Student: The target is a bacterial enzyme of folate synthesis, 2-amino-4-hydroxy-6-hydroxymethyldihydropteridine pyrophosphokinase, and the design is an 84-residue minibinder.

Target sequence: MNCAVISVGSNIEPYINIEQARSLLGEQVTFIRQSALVQTKPLGFSEQPDFINGAFLIKTSMNQDDLTVVLKGIEKKLGRVKTADKNGPRTIDLDIVVWNGNIIDNDYYTRDFLRQSVRELLPSL

Starting design: MSLVEKMEKFLDAMQKFAAQYISEKKNKKIKHHAKEIFDLLNKLFKLVREYEKGKNPKKTKKKMIKVAKKMIKHAKEIIKLAKQ

Structure prediction before any mutation:
């Protein structure tokens, strides 16, 4: 069994899309818990809606590469369902941040909200 | 089932419920209650983590129950308004 923290973010119907992503992910992995969801401001684009961000703690028998494929599939499914065509805004972002206790996404070190979400789920990290 | 496990299931159910109403445009009172539920969800997530750490367990449990009751009150208001 592998243990992972998955970051989640959305600025298009974010509560709906985050819940849909959680549901789809839970069909493929063992969902353990979620962090609090926080509102953050988009950088460089003042006209974009604010993001809602959080993280999921999950367990899976998949390796890291197979989990990445699952996450990309969820992103594609929710993007096509929620936007007109390929150039619409992102409905969901899913990334592996922690894999078996190892931080593998450098955003952990540079984004306070992500570090807080990860520490909420893995307080001993 | 432990209190933590019960609260995790409650948080899951309330998040799914509130997500259905957070983008409500026809009735602003419904949207308001859904937003209140999400604010309370964030408080309860943090309280559950405090309870797991053992910090002031009796006081933390009392706060968790108060927050859960407030969320239920808002959910009942949404159901009432959605039937109108």
């Amino acid at each position: 069994m592998n243990c992972a923290v998955i970051s989640v973010g959305s600025n298009i119907e974010p509560y709906i899309n985050i819940e849909q992503a959680r549901s789809l992910l839970g069909e493929q992995v063992t969902f353990i818990r979620q962090s609090a969801l926080v509102q953050t401001k988009p950088l460089g684009f003042s006209e974009q809606p604010d993001f809602i961000n959080g993280a999921f703690l999950i367990k899976t028998s998949m390796n890291q590469d197979d989990l990445t494929v699952v996450l990309k599939g969820i992103e594609k499914k929710l993007g096509r369902v929620k936007t007109a065509d390929k150039n619409g805004p992102r409905t969901i972002d899913l990334d592996i941040v922690v894999w078996n206790g190892n931080i593998i996404d450098n955003d952990y070190y540079t984004r306070d909200f992500l570090r807080q979400s990860v520490r909420e789920l893995l307080p001993s990290l | 089932m432990s209190l933590v496990e019960k609260m995790e299931k409650f948080l899951d159910a309330m998040q799914k419920f509130a997500a259905q109403y957070i983008s409500e445009k026809k009735n602003k009172k419904i949207k308001h209650h859904a937003k209140e539920i999400f604010d309370l969800l964030n408080k309860l997530f943090k309280l559950v983590r405090e309870y797991e750490k053992g910090k002031n367990p009796k006081k933390t449990k009392k706060k968790m129950i108060k927050v859960a009751k407030k969320m239920i009150k808002h959910a009942k208001e949404i159901i009432k308004l959605a039937k109108q």

Where does the binder sit?

Tutor: Across a surface formed by the target's helical Y15, E19, R22 and E120 and a strand-and-loop stretch from R33 to L37. The binder's first two helices supply most of the contacts. All structures and binding changes here come from a computer model's assessment of each variant, not from measurement.

Student: With the start as our working design, would F45V, in the binder's second helix, be expected to raise or lower binding?

Tutor: Lower it, most likely. F45 lies against the target's Q34, S35 and A36, and with valine the model finds no reliable binding arrangement. A small, branched side chain probably cannot cover that stretch as a ring does.

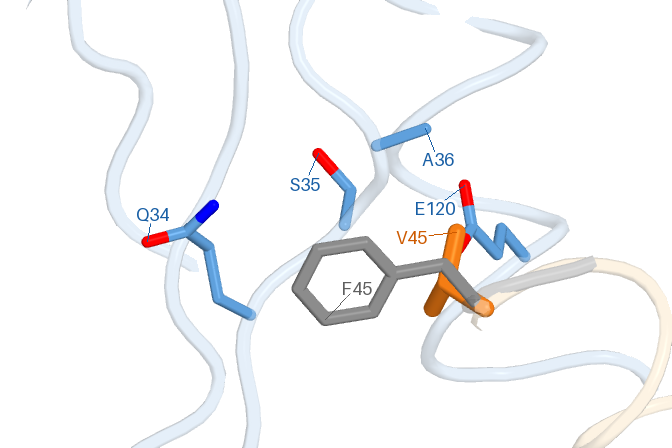
F45V overlaid on the earlier pose near target Q34, S35 and A36, with the old side chain gray, the new one orange and target residues blue. Dashes in these pictures mark polar contacts in a single prediction; the text counts only contacts that most of the models share.

Student: How does the candidate E8D+F45Y+V48I fare against the working design?

Tutor: It is predicted to fare worse. Its placement is uncertain, so neither E8's salt bridge to target R33 nor F45's packing has a clear replacement. Binder V48 has no consistent target contact to lose. This candidate alone cannot tell us which substitution is responsible.

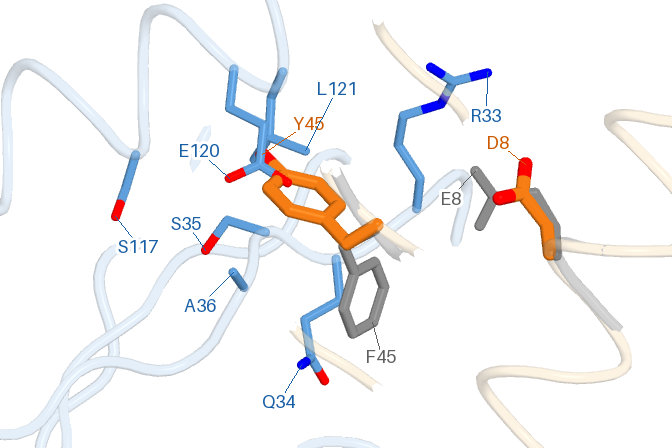
F45Y and E8D overlaid on the earlier pose, with target R33, Q34, S35 and A36.

Student: Gain, loss or no change from F45L?

Tutor: A predicted loss, with no dependable pose. Leucine is longer than valine and still hydrophobic, which suggests that the target's Q34 to A36 stretch needs the breadth of a flat ring.

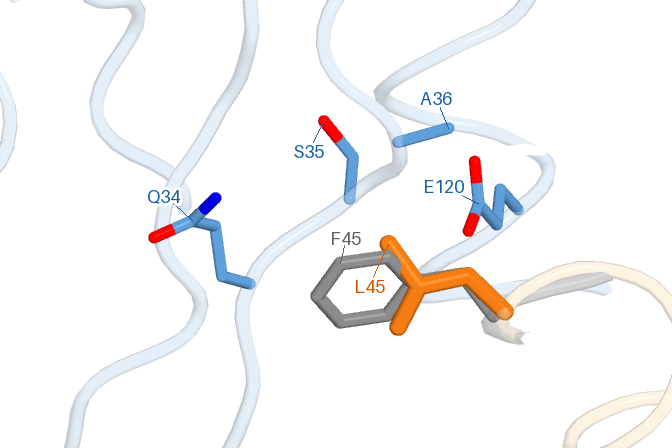
F45L beside target Q34, S35, A36 and E120.

Student: Does R49Y, also in the second helix, improve the fit?

Tutor: No, predicted binding worsens. R49 forms a salt bridge with target E120, hydrogen-bonds to the backbone of Q34 and rests against R33, despite their shared charge. Tyrosine leaves the complex poorly defined, perhaps because a rigid ring fits badly where arginine can bend.

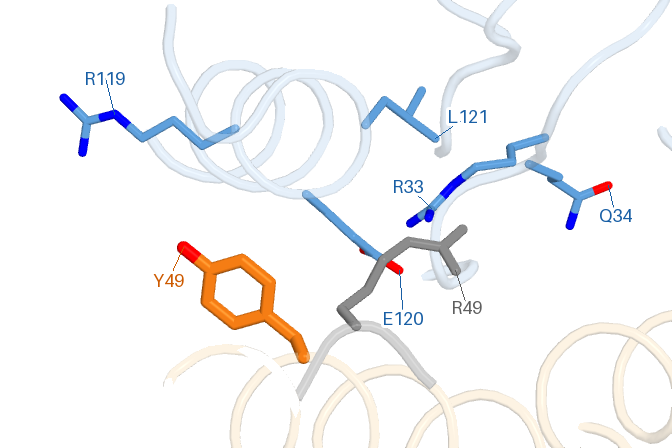
R49Y among target R33, Q34, E120 and L121.

Student: Is complex formation favored or disfavored by R49F?

Tutor: Disfavored, in the model. Phenylalanine also gives up arginine's polar contacts and yields no convincing pose. The trouble therefore seems to lie with a bulky ring here, with or without a hydroxyl.

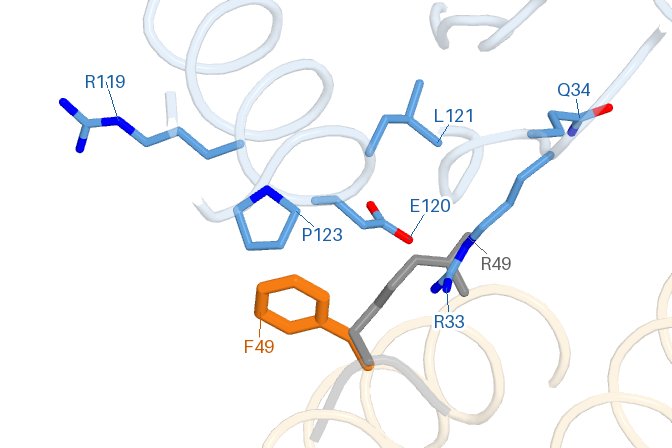
R49F among target R33, Q34, E120 and P123.

Student: Is E8D alone, in the first helix, predicted to bind more strongly?

Tutor: No, it appears to bind more weakly, and its position becomes uncertain. Aspartate keeps the charge but is one carbon shorter, so it may fall short of target R33. This substitution could suffice to explain the result for E8D+F45Y+V48I.

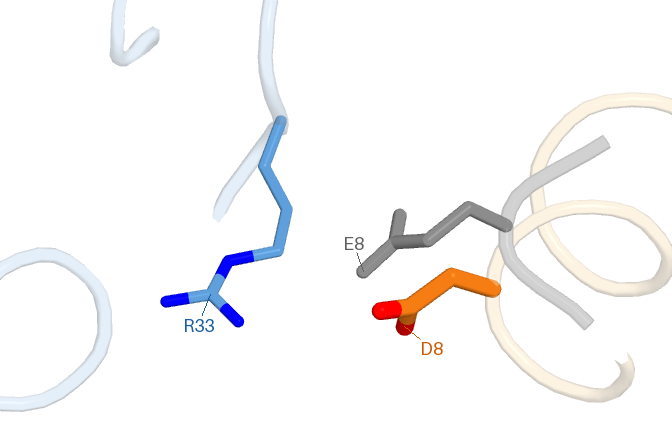
E8D beside target R33.

Student: Would F38M, in the second helix, be expected to raise or lower binding?

Tutor: Lower it, most likely. F38 sits against the target's Y15, ring to ring, whereas methionine produces no trustworthy arrangement. Its flexible chain probably offers a poorer surface for that tyrosine.

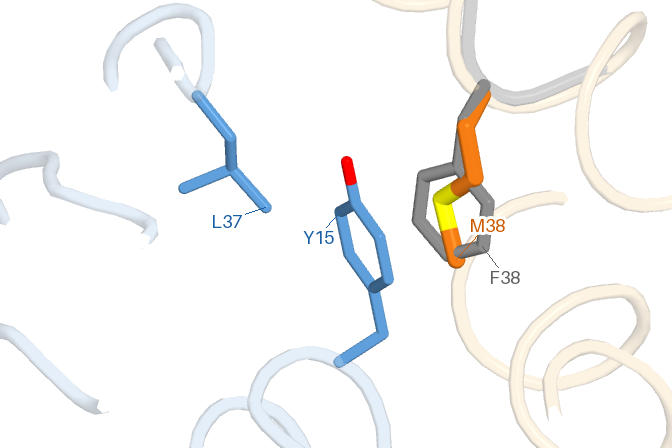
F38M overlaid on the earlier pose, with target Y15 and L37.

Student: And how does F38E fare?

Tutor: Worse, by prediction, again without a settled pose. Glutamate removes the ring facing target Y15 and puts a charge in a largely nonpolar spot. Both results point to a preference for an aromatic side chain.

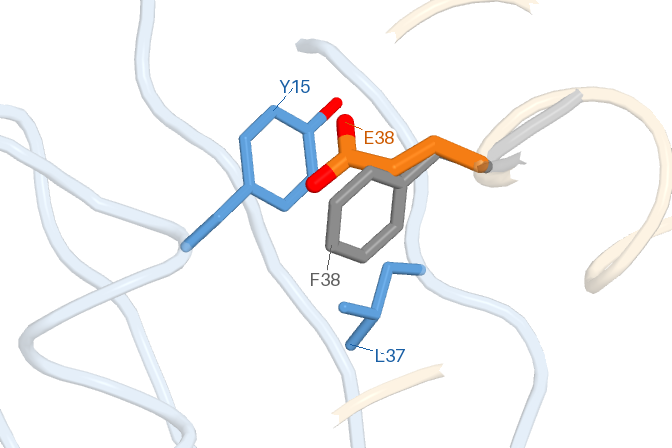
F38E overlaid on the earlier pose, with target Y15 and L37.

Student: Gain, loss or no change from A19V+F45Y+R49V?

Tutor: A predicted gain, and this becomes the working design. In the first helix, V19 keeps alanine's contact with target E19 and also reaches target I16. Y45 retains the packing along Q34 to A36 and adds a hydrogen bond to Q34. V49 rests on target E120, giving up arginine's salt bridge and backbone hydrogen bond but removing a positive charge beside R33. Binder K16, meanwhile, comes near the like-charged target R22. Any of the substitutions could help, and none can be credited separately.

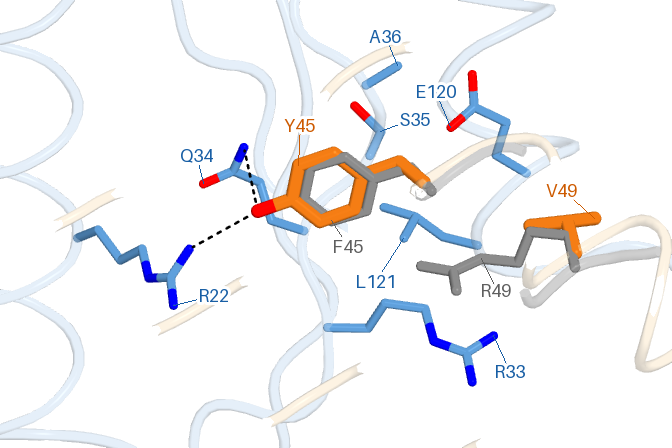
F45Y and R49V with target R33, Q34, S35, A36 and E120.

Student: Does adding E8Y improve complementarity?

Tutor: Yes, modelled binding improves, so Y8 stays. The salt bridge to target R33 gives way to packing against it, although binder N42 and K46 lose contact with target A36. Aromatic rings often lie well against arginine. Taken with E8D, this suggests that reach and contact area matter more here than negative charge.

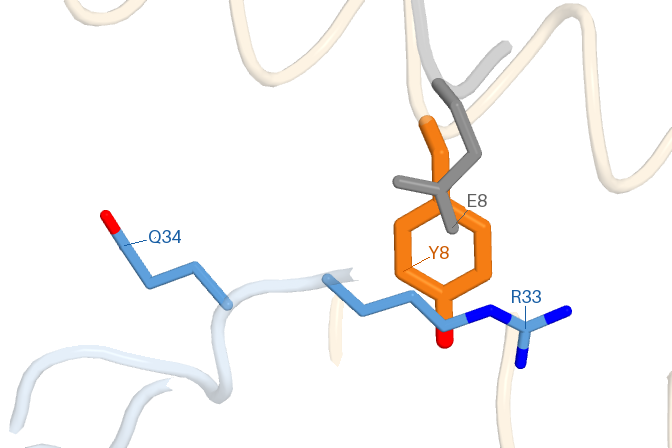
E8Y beside target R33 and Q34.

Student: Is complex formation favored by N42E, in the second helix?

Tutor: It is predicted to be favored, and E42 joins the working design. N42 now only grazes the target's A36, L37 and V38. The longer glutamate settles against V38, and binder K46 regains its contact with A36. No salt bridge appears, so the benefit plausibly comes from length.

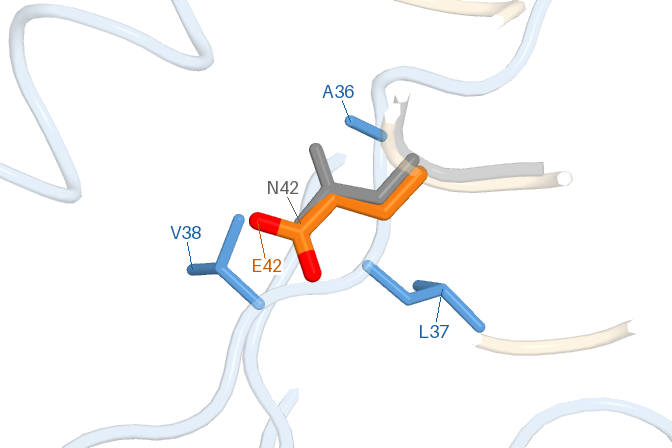
N42E beside target A36, L37 and V38.

Student: Is K46L, a turn further along, predicted to bind more strongly?

Tutor: No, it appears weaker, so K46 remains. Leucine keeps the contact with target A36 and adds one with E120, while binder K16 gains a salt bridge to target E19. These contacts do not explain the decline, though losing a positive charge near the acidic E120 might contribute.

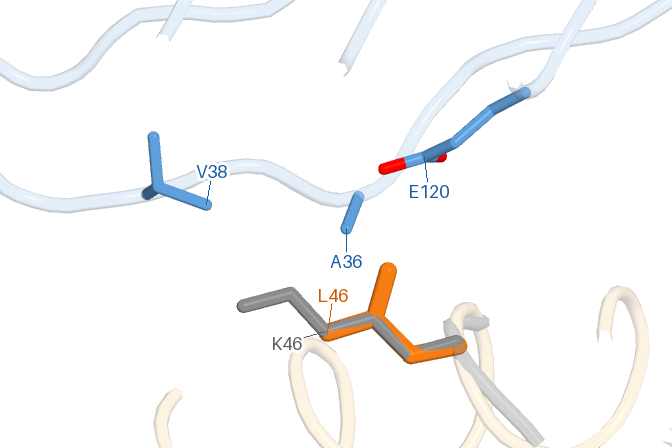
K46L with target A36, V38 and E120.

Student: Would K70E, in the third helix, be expected to raise or lower binding?

Tutor: Neither; it would likely leave binding about the same, and it is not kept. Neither side chain makes lasting contact with the target, which probably explains why reversing the charge matters so little.

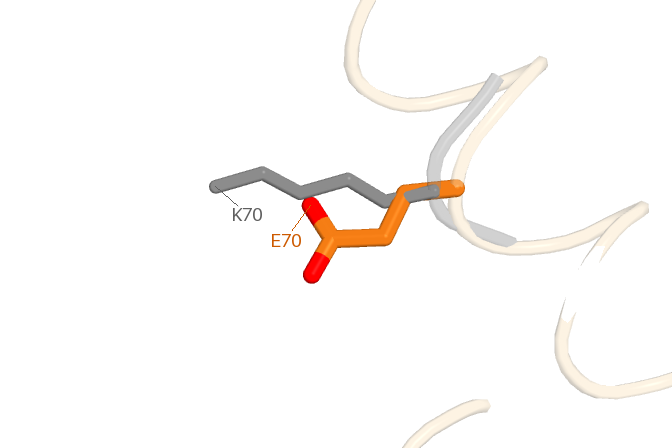
K70E, with no target residue close enough to be drawn.

Student: How does the candidate E42N+N56D+K63E fare?

Tutor: It is predicted to fare worse and is set aside. Position 42 trades packing on target V38 for a hydrogen bond to the backbone of L37, and binder K46 leaves A36. Binder positions 56, in a loop, and 63, in the third helix, have no regular target contact before or after. Undoing N42E is the likeliest cause, but the other substitutions cannot be excluded.

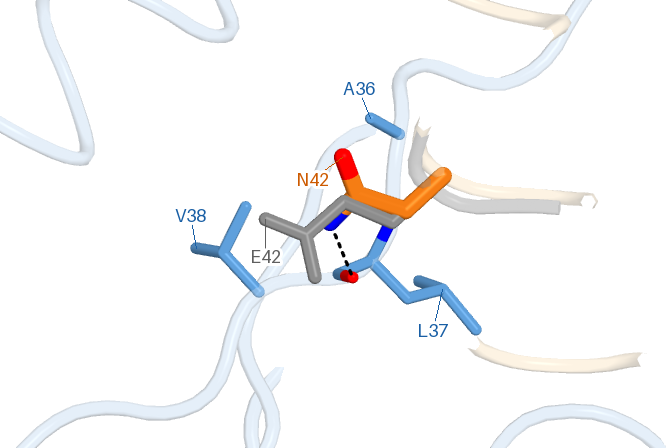
E42N beside target A36, L37 and V38.

Student: Gain, loss or no change from S23R, in the loop after the first helix?

Tutor: A predicted loss, so serine stays. S23 hydrogen-bonds to target E13, while arginine forms a salt bridge with it and lies against both E13 and I16. That looks attractive, and the contacts leave the result unexplained. Holding a long, flexible side chain in place may cost more than it returns.

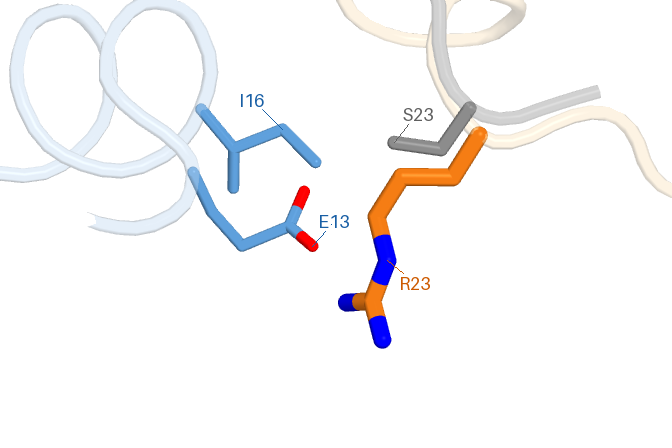
S23R beside target E13 and I16.

Student: Does K53L, late in the second helix, improve the fit?

Tutor: Yes, computed binding improves, and L53 is carried forward. K53 has no persistent partner on the target, whereas leucine meets P123. Proline's nonpolar ring suits a hydrophobic neighbor, which probably extends the interface at this edge.

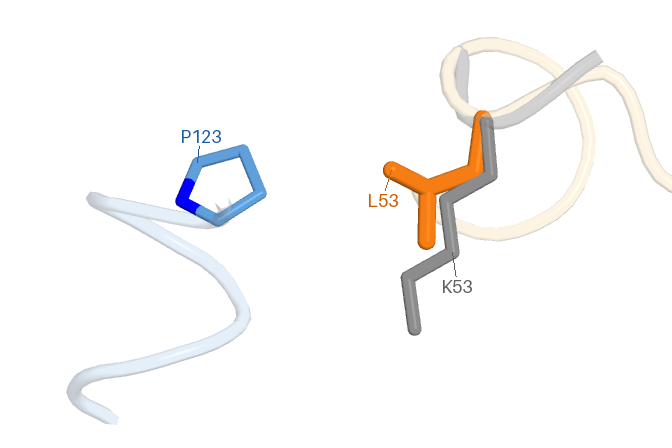
K53L beside target P123.

Student: Which design comes out best overall?

Tutor: The one carrying E8Y+A19V+N42E+F45Y+R49V+K53L. It is predicted to bind far better than the start, with a confidently modelled interface.

Final design: MSLVEKMYKFLDAMQKFAVQYISEKKNKKIKHHAKEIFDLLEKLYKLVVEYELGKNPKKTKKKMIKVAKKMIKHAKEIIKLAKQ

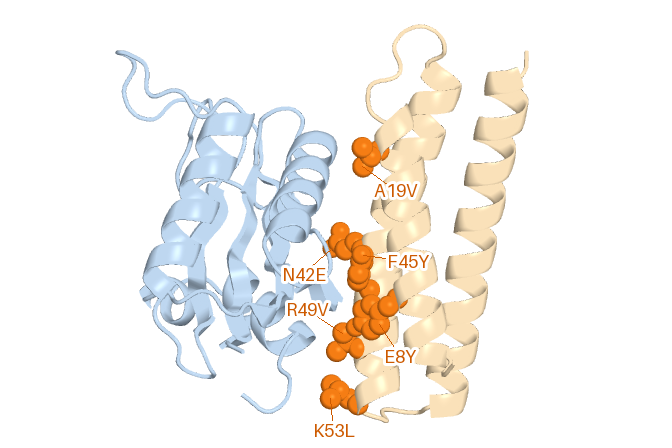
The final complex, with the target pale blue, the binder pale orange and side chains that differ from the start as orange spheres.

Student: So what does this target want from a binder?

Tutor: The predictions favor aromatic rings at binder position 38 against target Y15, at 45 along Q34 to A36, and at 8 against R33. They also favor glutamate at 42 reaching V38 and leucine at 53 on P123. Valines at 19, against the target's Y15, I16 and E19, and at 49, against E120, belong to the best design, although their support comes only in combination with Y45.

Around these, the modelled interface keeps salt bridges from binder D12, K16 and E52 to target R22, E19 and R33 respectively. Binder Q15 hydrogen-bonds to target E19 and Q34, and binder I22 lies against target Y15 and I16, though none of these binder positions is varied here. Serine is preferred at binder position 23, facing E13, and lysine at 46, on A36.

The predictions argue against replacing the rings at 38 and 45 with nonaromatic side chains, shortening position 8 or putting a ring at 49. They also caution against choosing a substitution just because it adds contacts, as K46L and S23R both do while lowering predicted binding.